# Fitting a helical minibinder to LolA

The binding site on LolA, an outer membrane lipoprotein carrier protein from Bacteroidota, mixes greasy side chains with amides and charges, mostly on strands. A binder must cover the hydrophobic surface while finding partners for the polar groups it shields from water. Every verdict on binding here is a prediction from a modelled interface, with structures and outcomes computed rather than measured.

Target: MKKSRRMKSTLSLFLLLFISTGLFAQTGQVDKKAKEILDGVSAKYKSFKSLKAHFTISVENPKDKKKDVQKGSISLKGSSYKLEIAGQDVISDGKTRWTFLKDANEIQIDNLKVDENSITPTNVFTLYEKGWNSKFTGEIKKGNISYQLIELVPIDPKSKNIFKVKLTINKLDKFIASAQIFDKNGSIQTITVETFSPNTVNDDTVFSFNAGKYPGAEVIDLR

Starting 65-residue binder: EEPPTPEKMYEIMKKYYEARKKGKGEEAKEAKEEYSSYLSRFLDYFPGSYSFFFYILFYFPLLLQ

Structure prediction before any mutation:
């Protein structure tokens, strides 16, 4: 009886050593470089009262290799935005969303449903602060411009439809040059910023939906 | 009830736009109700996520062109 208890104690100690070794291998360091870079990026974007950007967005579905490319613009101020892309105008005041489909002459109205798992035009700069692990993956140079590469991966993969975000950051000016968003369904969305104009959206009526601009439009109200 | 899909959303949207071209009869009214109901479910299933922007920004415009 005393020998069996000693053997159990020895086995338990040996098992704890294996667990400790495994935990040490799994508890890699917090990526301080990634955090430093992203803190600088976030601080810069938070310093702006408003912004306007022109961008190119492409979507690739690996299954059929179809690649669609669109150019657009976005105006941001606080929680409000106006997005112009692919023959659509999307306006939000942070609560309600109005979508005008030009070719259909149709207005869709719905309540903006945003939770902690959403990626939005207004929160992309702060994703790393909560719910995402960040990793600095390297630096590349294109012409005379150096770019820092960051990957964001959800801490809880089951909570999100996105399993990875890749950011390409201009090292000098700290602006996000591009983002790639990797959907669990295999689609890859790439957003490339073509021009960026901080503090240039001063007319708040940009974010107001005006039905008078869309005479005869069919209304689909989903509220 | 099965979850909403992009393929079914496209099918219902196409049916609605075809019926809308024909006028405001009972067929157009029924198609609008089906469209509104399915669109509401579709937007709720993809609430403000990357997948929602992906389907709204890329699939709907391509399908309308």
């Amino acid at each position: 009886m005393k020998k069996s208890r000693r053997m159990k104690s020895t086995l338990s100690l040996f098992l704890l050593l294996f667990i400790s070794t495994g935990l040490f291998a799994q508890t890699g360091q917090v990526d301080k470089k990634a955090k430093e870079i992203l803190d600088g990026v976030s601080a810069k974007y938070k310093s702006f009262k408003s912004l306007k950007a022109h961008f190119t967005i492409s979507v690739e579905n690996p299954k059929d290799k179809k690649k669609d490319v669109q150019k657009g613009s976005i105006s941001l101020k606080g929680s409000s935005y106006k997005l112009e892309i692919a023959g659509q105008d999307v306006i939000s005041d942070g609560k309600t969303r109005w979508t005008f489909l030009k070719d259909a002459n149709e207005i869709q109205i719905d309540n903006l449903k945003v939770d902690e798992n959403s990626i939005t035009p207004t929160n992309v700069f702060t994703l790393y602060e909560k719910g995402w692990n960040s990793k600095f993956t390297g630096e590349i140079k294109k012409g005379n411009i150096s770019y820092q590469l960051i990957e964001l991966v959800p801490i809880d993969p089951k909570s999100k439809n996105i399993f990875k975000v890749k950011l390409t950051i201009n090292k000098l000016d700290k602006f996000i040059a591009s983002a790639q968003i990797f959907d669990k369904n295999g689609s890859i969305q790439t957003i490339t910023v073509e021009t960026f104009s901080p503090n240039t959206v001063n007319d708040d009526t940009v974010f107001s939906f005006n039905a008078g601009k869309y005479p005869g439009a069919e209304v689909i109200d989903l509220r | 009830e099965e979850p909403p899909t992009p393929e079914k959303m496209y099918e219902i949207m196409k049916k609605y736009y075809e019926a809308r071209k024909k006028g405001k009869g009972e067929e157009a009214k029924e198609a609008k109700e089906e469209y509104s109901s399915y669109l509401s479910r579709f937007l709720d299933y993809f609430p403000g996520s990357y997948s929602f922007f992906f389907y709204i920004l890329f699939y709907f415009p391509l399908l309308l062109q």

Substitutions and helix numbers refer to the binder, and LolA residues are marked as the target's. Each variant is built on, and compared with, the current lead, initially the starting design.

## K32R/S40I/F58L/L62Y

Q: What follows from enlarging two helix 2 residues and relocating a helix 3 aromatic?

A: The variant is predicted to destabilize the complex greatly and is dropped. Lys32 paired with target Glu218, and Phe58 rested on target Val59. The variant cannot be placed reliably, so contacts offer no explanation.

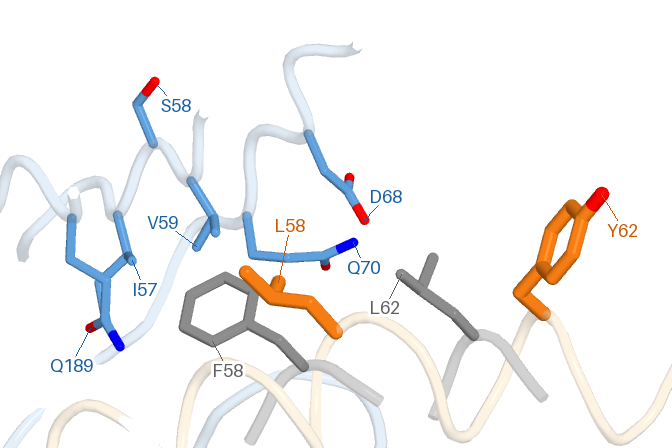
F58L/L62Y near target Val59, Asp68 and Gln70, with old side chains gray, new ones orange and target residues blue. Here and below, any dashes link polar atoms that lie close in one sampled model; the discussion ignores those that don't recur across predictions.

## F54Y/I56R/F58Y/L64F

Q: How does helix 3 fare with added hydroxyls, an arginine and a phenylalanine?

A: These substitutions are expected to enhance affinity and give a new lead. In a shifted pose, Tyr54 hydrogen-bonds to target Ser187. Arg56 keeps the backbone bond to target Gln88 and reaches target Gln108, while Phe64 gains packing against target Asp103 and Ala104. Longer reach plausibly outweighs position 58's lost contact.

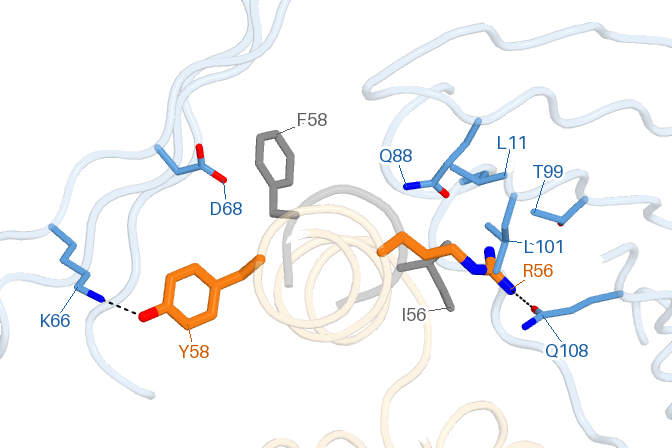
I56R/F58Y with target Asp68, Gln88, Thr99 and Gln108.

## Y16A/Y17F/Y54K

Q: What happens when three tyrosines are replaced?

A: The change is predicted to be strongly deleterious, so the lead stays. It removes the hydroxyls through which Tyr17 and Tyr54 bonded to target Glu106 and Ser187, but without a trustworthy pose the cause is uncertain.

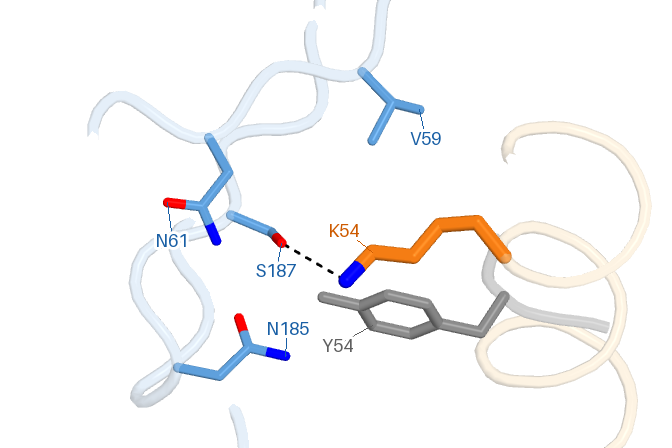
Y54K beside target Val59, Asn61 and Ser187.

## S36D/S51N/F52L

Q: What if two serines grow and a phenylalanine becomes leucine?

A: Expected affinity falls sharply, and the variant is discarded. Phe52 lay against target Leu83 and Ile85, and Ser36 grazed the target's acidic C-terminal stretch. Asp36 might be repelled there, though no dependable pose supports this inference.

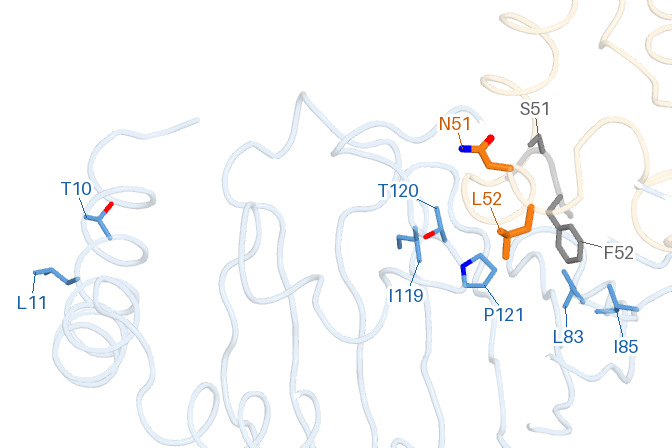
F52L/S51N with target Leu83, Ile85 and Pro121.

## R41E/L43G/Y55M

Q: How does a charge reversal combine with losing a leucine and a phenol?

A: It is predicted to destabilize the complex and is not kept. Met55 loses tyrosine's packing and hydrogen bond with target Gln108, and Arg56 loses its backbone bond as the pose moves. Glycine may also loosen helix 2.

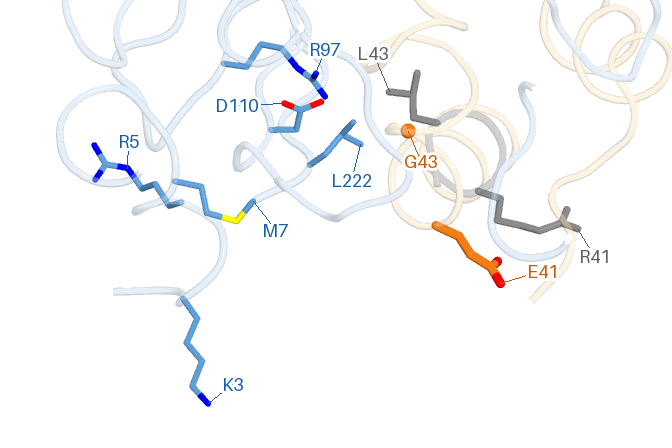
L43G/R41E with target Arg97, Asp110 and Leu222.

## R41Q/P47E/Y58S

Q: What do an amide, an acid and a small alcohol bring?

A: They are predicted to be neutral, leaving the lead unchanged. Glu47 pairs with target Arg97 but approaches the like-charged target Asp110, and Ser58 bonds to target Asp68. Hydrogen bonds lost by Tyr54 and Tyr55 may cancel the gains.

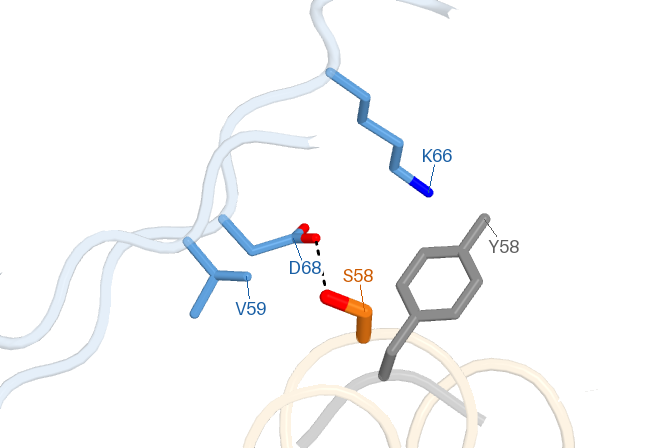
Y58S near target Val59, Lys66 and Asp68.

## F53L/R56Q/F60Y

Q: What if helix 3 loses a charge while two phenylalanines change?

A: Expected affinity barely moves, and the lead holds. Gln56 retains the backbone bond to target Gln88, which evidently needs no arginine. Tyr60 still touches target Leu101, and position 53 remains marginal.

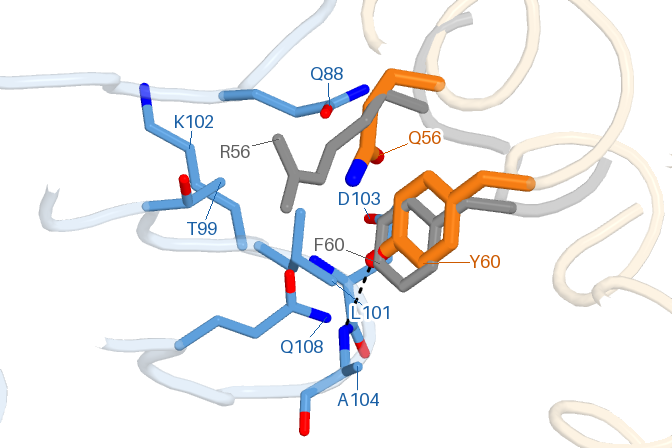
R56Q/F60Y with target Gln88, Leu101 and Gln108.

## S36K/F52Y/F60V

Q: How do a lysine, an extra hydroxyl and a smaller hydrophobe fare?

A: Together they are predicted to stabilize the complex and are carried forward. Lys36 lies against target Ile220 and Leu222, which serine only grazed, presumably using its long hydrocarbon stem. Position 52 leaves target Leu83 and Ile85 to hydrogen-bond with target Arg97, while Val60 keeps contact with target Leu101. The pose also shifts, so credit cannot be assigned.

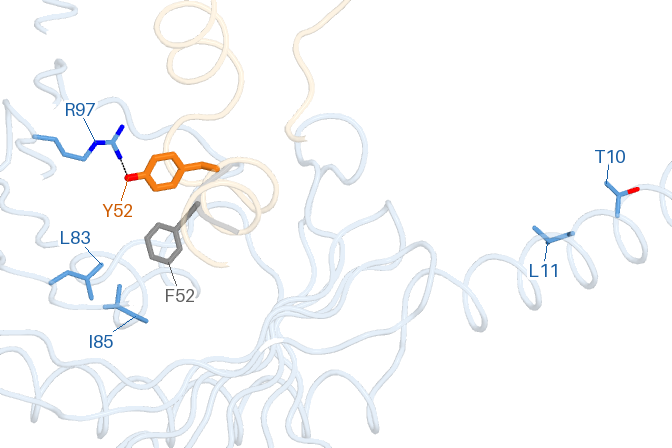
F52Y among target Leu83, Ile85 and Arg97.

## Y50L/Y54L/F64R

Q: What comes of exchanging three aromatic rings for leucines and arginine?

A: This is expected to reduce affinity, so the lead stands. Leu50 trades tyrosine's broad contact, including target Val59 and Asp183, for target Ile119 and Ile181. Leu54 loses a hydrogen bond to target Asn61, and Arg64 leaves target Ala104. The rings probably cover these surfaces better.

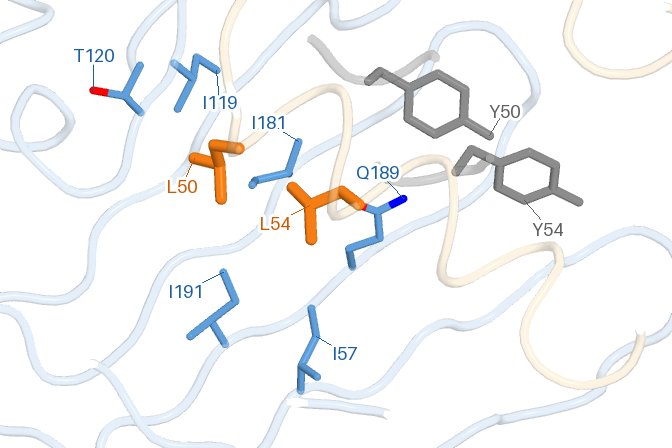
Y50L/Y54L near target Ile119, Ile181 and Gln189, with the old binder overlaid on the new pose.

## L39Q/R56A/F64R

Q: What if two hydrophobes turn polar and an arginine is trimmed?

A: A large loss of affinity is predicted, and the variant is rejected. Gln39 only brushes target Gln108 and Leu222, where leucine packed, and positions 56 and 64 disengage. Weakening several separate footholds may explain the size of the loss.

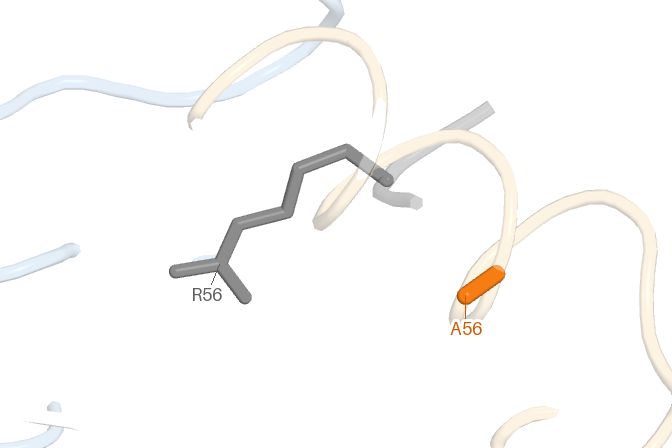
R56A, with the old binder overlaid on the new pose and no target residue close enough to draw.

## D44E/Y52D/L57M

Q: How does the interface take a longer acid, a new acid and a methionine?

A: The predicted effect is neutral, and the lead remains. Glu44 and Asp52 form salt bridges with target Lys113 and Arg97, and Met57 extends to target Val59 and Gln70. The cost of desolvating charges, plus Arg56's lost bond to target Gln108, may offset these additions.

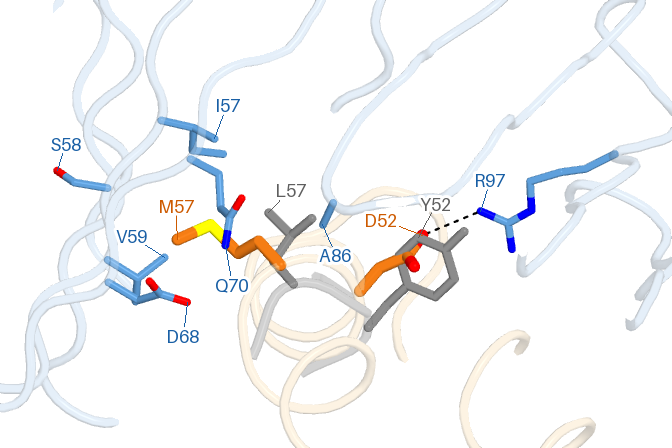
L57M/Y52D with target Ile57, Val59, Gln70 and Arg97.

## Y50V/P61E/F64L

Q: What if two aromatics shrink and a proline becomes glutamate?

A: The set is predicted to be highly deleterious and is abandoned. Val50 loses nearly all of tyrosine's packing, whereas Leu64 retains phenylalanine's partners. Lost bulk at 50 is a plausible cause, although Glu61 and the overall pose also change.

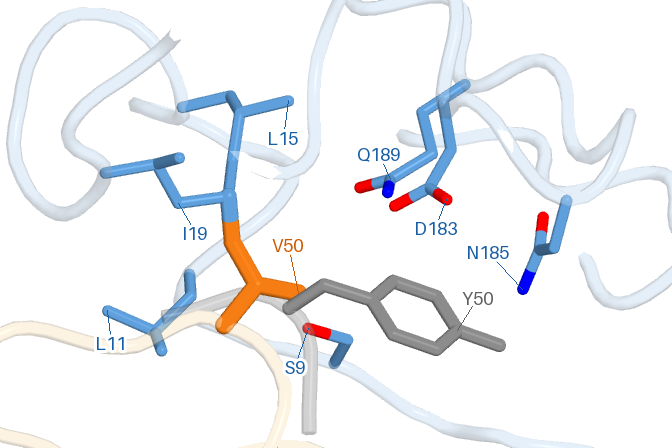
Y50V near target Ser9, Asp183 and Gln189.

## Y35D/D44E/Y52F

Q: What happens when one tyrosine turns acidic, another loses its hydroxyl and an acid lengthens?

A: The complex is predicted to be greatly destabilized, so the lead is retained. Tyr35 hydrogen-bonded to target Glu106 and Gln108 and covered target Ile220. Asp35 does none of this and may repel the glutamate, making it the likeliest cause, though Phe52 also loses target Arg97.

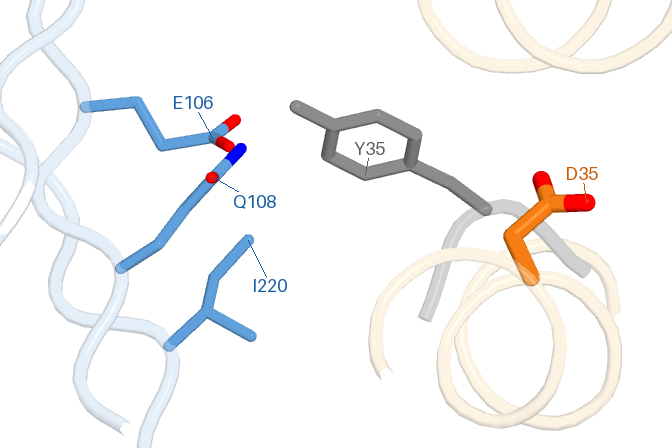
Y35D beside target Glu106, Gln108 and Ile220.

## Y45E/F46Y/L57I

Q: What do two more polar helix 2 residues and a leucine isomer do?

A: They are predicted to be beneficial and pass into the lead. Binder Ile57 keeps leucine's contacts with target Ile57 and Ile85 and adds target Asp68 and Gln70, perhaps through its different branching. Positions 45 and 46 make no lasting contact before or after, but could contribute indirectly.

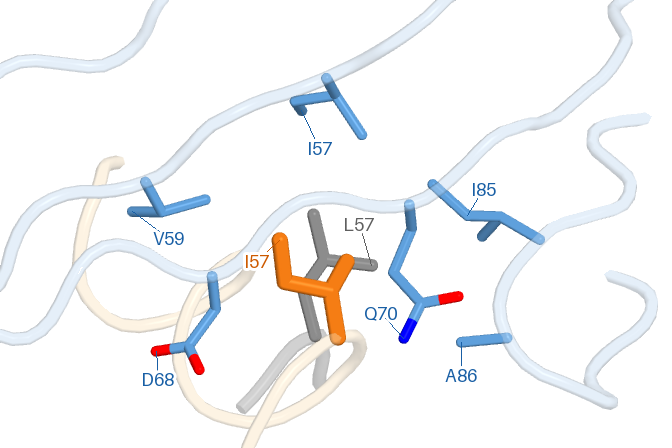
L57I among target Ile57, Asp68, Gln70 and Ile85.

## E7A/Y17L/K36V

Q: What if three polar side chains become smaller and aliphatic?

A: Little change in affinity is expected, and the lead stays. Leu17 gives up the hydrogen bond to target Glu106, while Val36 still meets target Ile220. New packing between Met13 and target Leu101 may compensate.

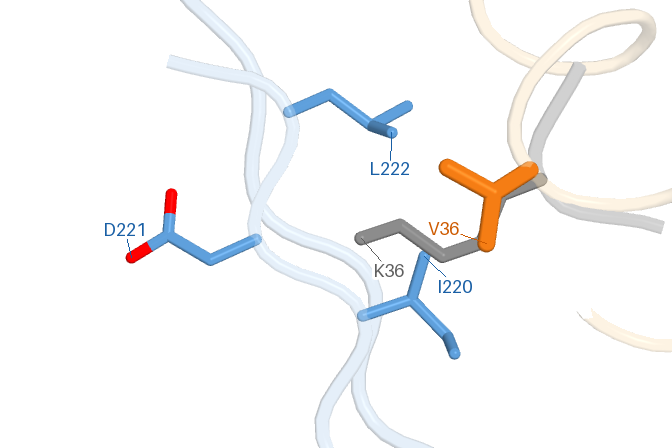
K36V beside target Ile220, Asp221 and Leu222.

## P47S/Y50W/S51D

Q: How do serine, tryptophan and aspartate fare around the start of helix 3?

A: The variant is expected to enhance affinity and becomes the current lead. Trp50 leaves tyrosine's partners for target Ile119, Ile162, Ile181 and Ile191 and hydrogen-bonds to target Gln189, a setting that seems suited to a large ring with an NH donor. Ser47 bonds to target Arg97, and Asp51 to target Asn161 despite the nearby target Asp183. Any of the three may contribute.

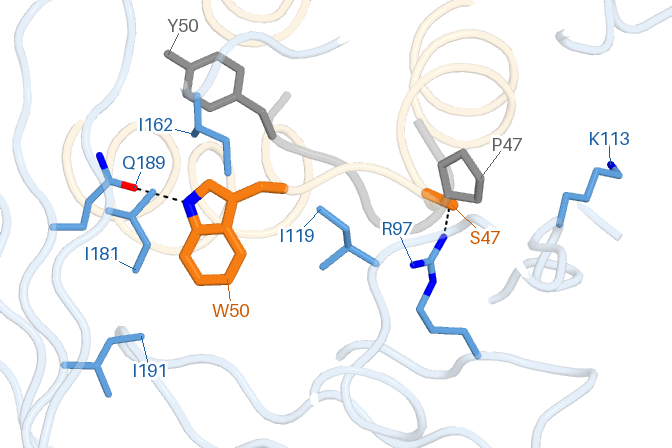
Y50W/P47S with target Arg97, Ile119, Ile181 and Gln189, the old binder overlaid on the new pose.

## The final design

The best design combines F54Y/I56R/F58Y/L64F, S36K/F52Y/F60V, Y45E/F46Y/L57I and P47S/Y50W/S51D, and is predicted to bind far better than the start.

Final sequence: EEPPTPEKMYEIMKKYYEARKKGKGEEAKEAKEEYKSYLSRFLDEYSGSWDYFYYRIYYVPLLFQ

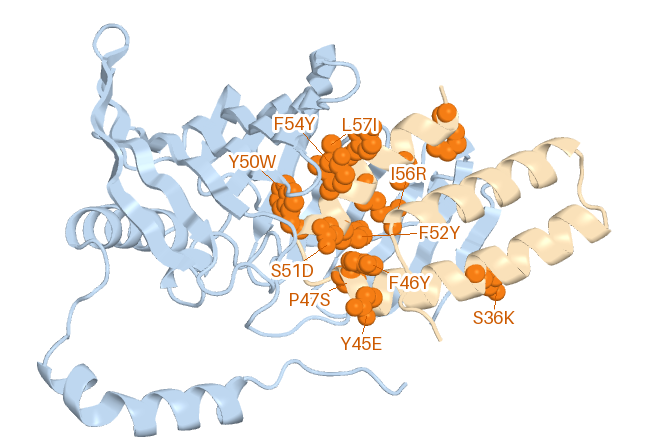
The final complex, with LolA pale blue, the binder pale orange and side chains that differ from the start as orange spheres.

## What LolA wants from a binder

Because substitutions came in groups, preferences at single positions are inferences. On helix 2, the predictions favor Tyr35 against target Glu106 and Gln108, with hydrocarbon at 36 and 39 covering target Ile220 and Leu222. Binder Arg20, Lys24 and Lys32 complement target Glu106 and Glu218.

On helix 3, they favor a large aromatic at 50, especially tryptophan among the target's isoleucines, tyrosine at 54 and hydrophobes at 57 and 64. Polar residues at 47 and 52 suit target Arg97, and a long polar side chain at 56 fits beside target Gln88.

The predictions disfavor combinations that put acids at 35 or 36, shrink 50, cut 56 to alanine, or make 39 and 64 polar. Extra salt bridges do not reliably raise predicted affinity.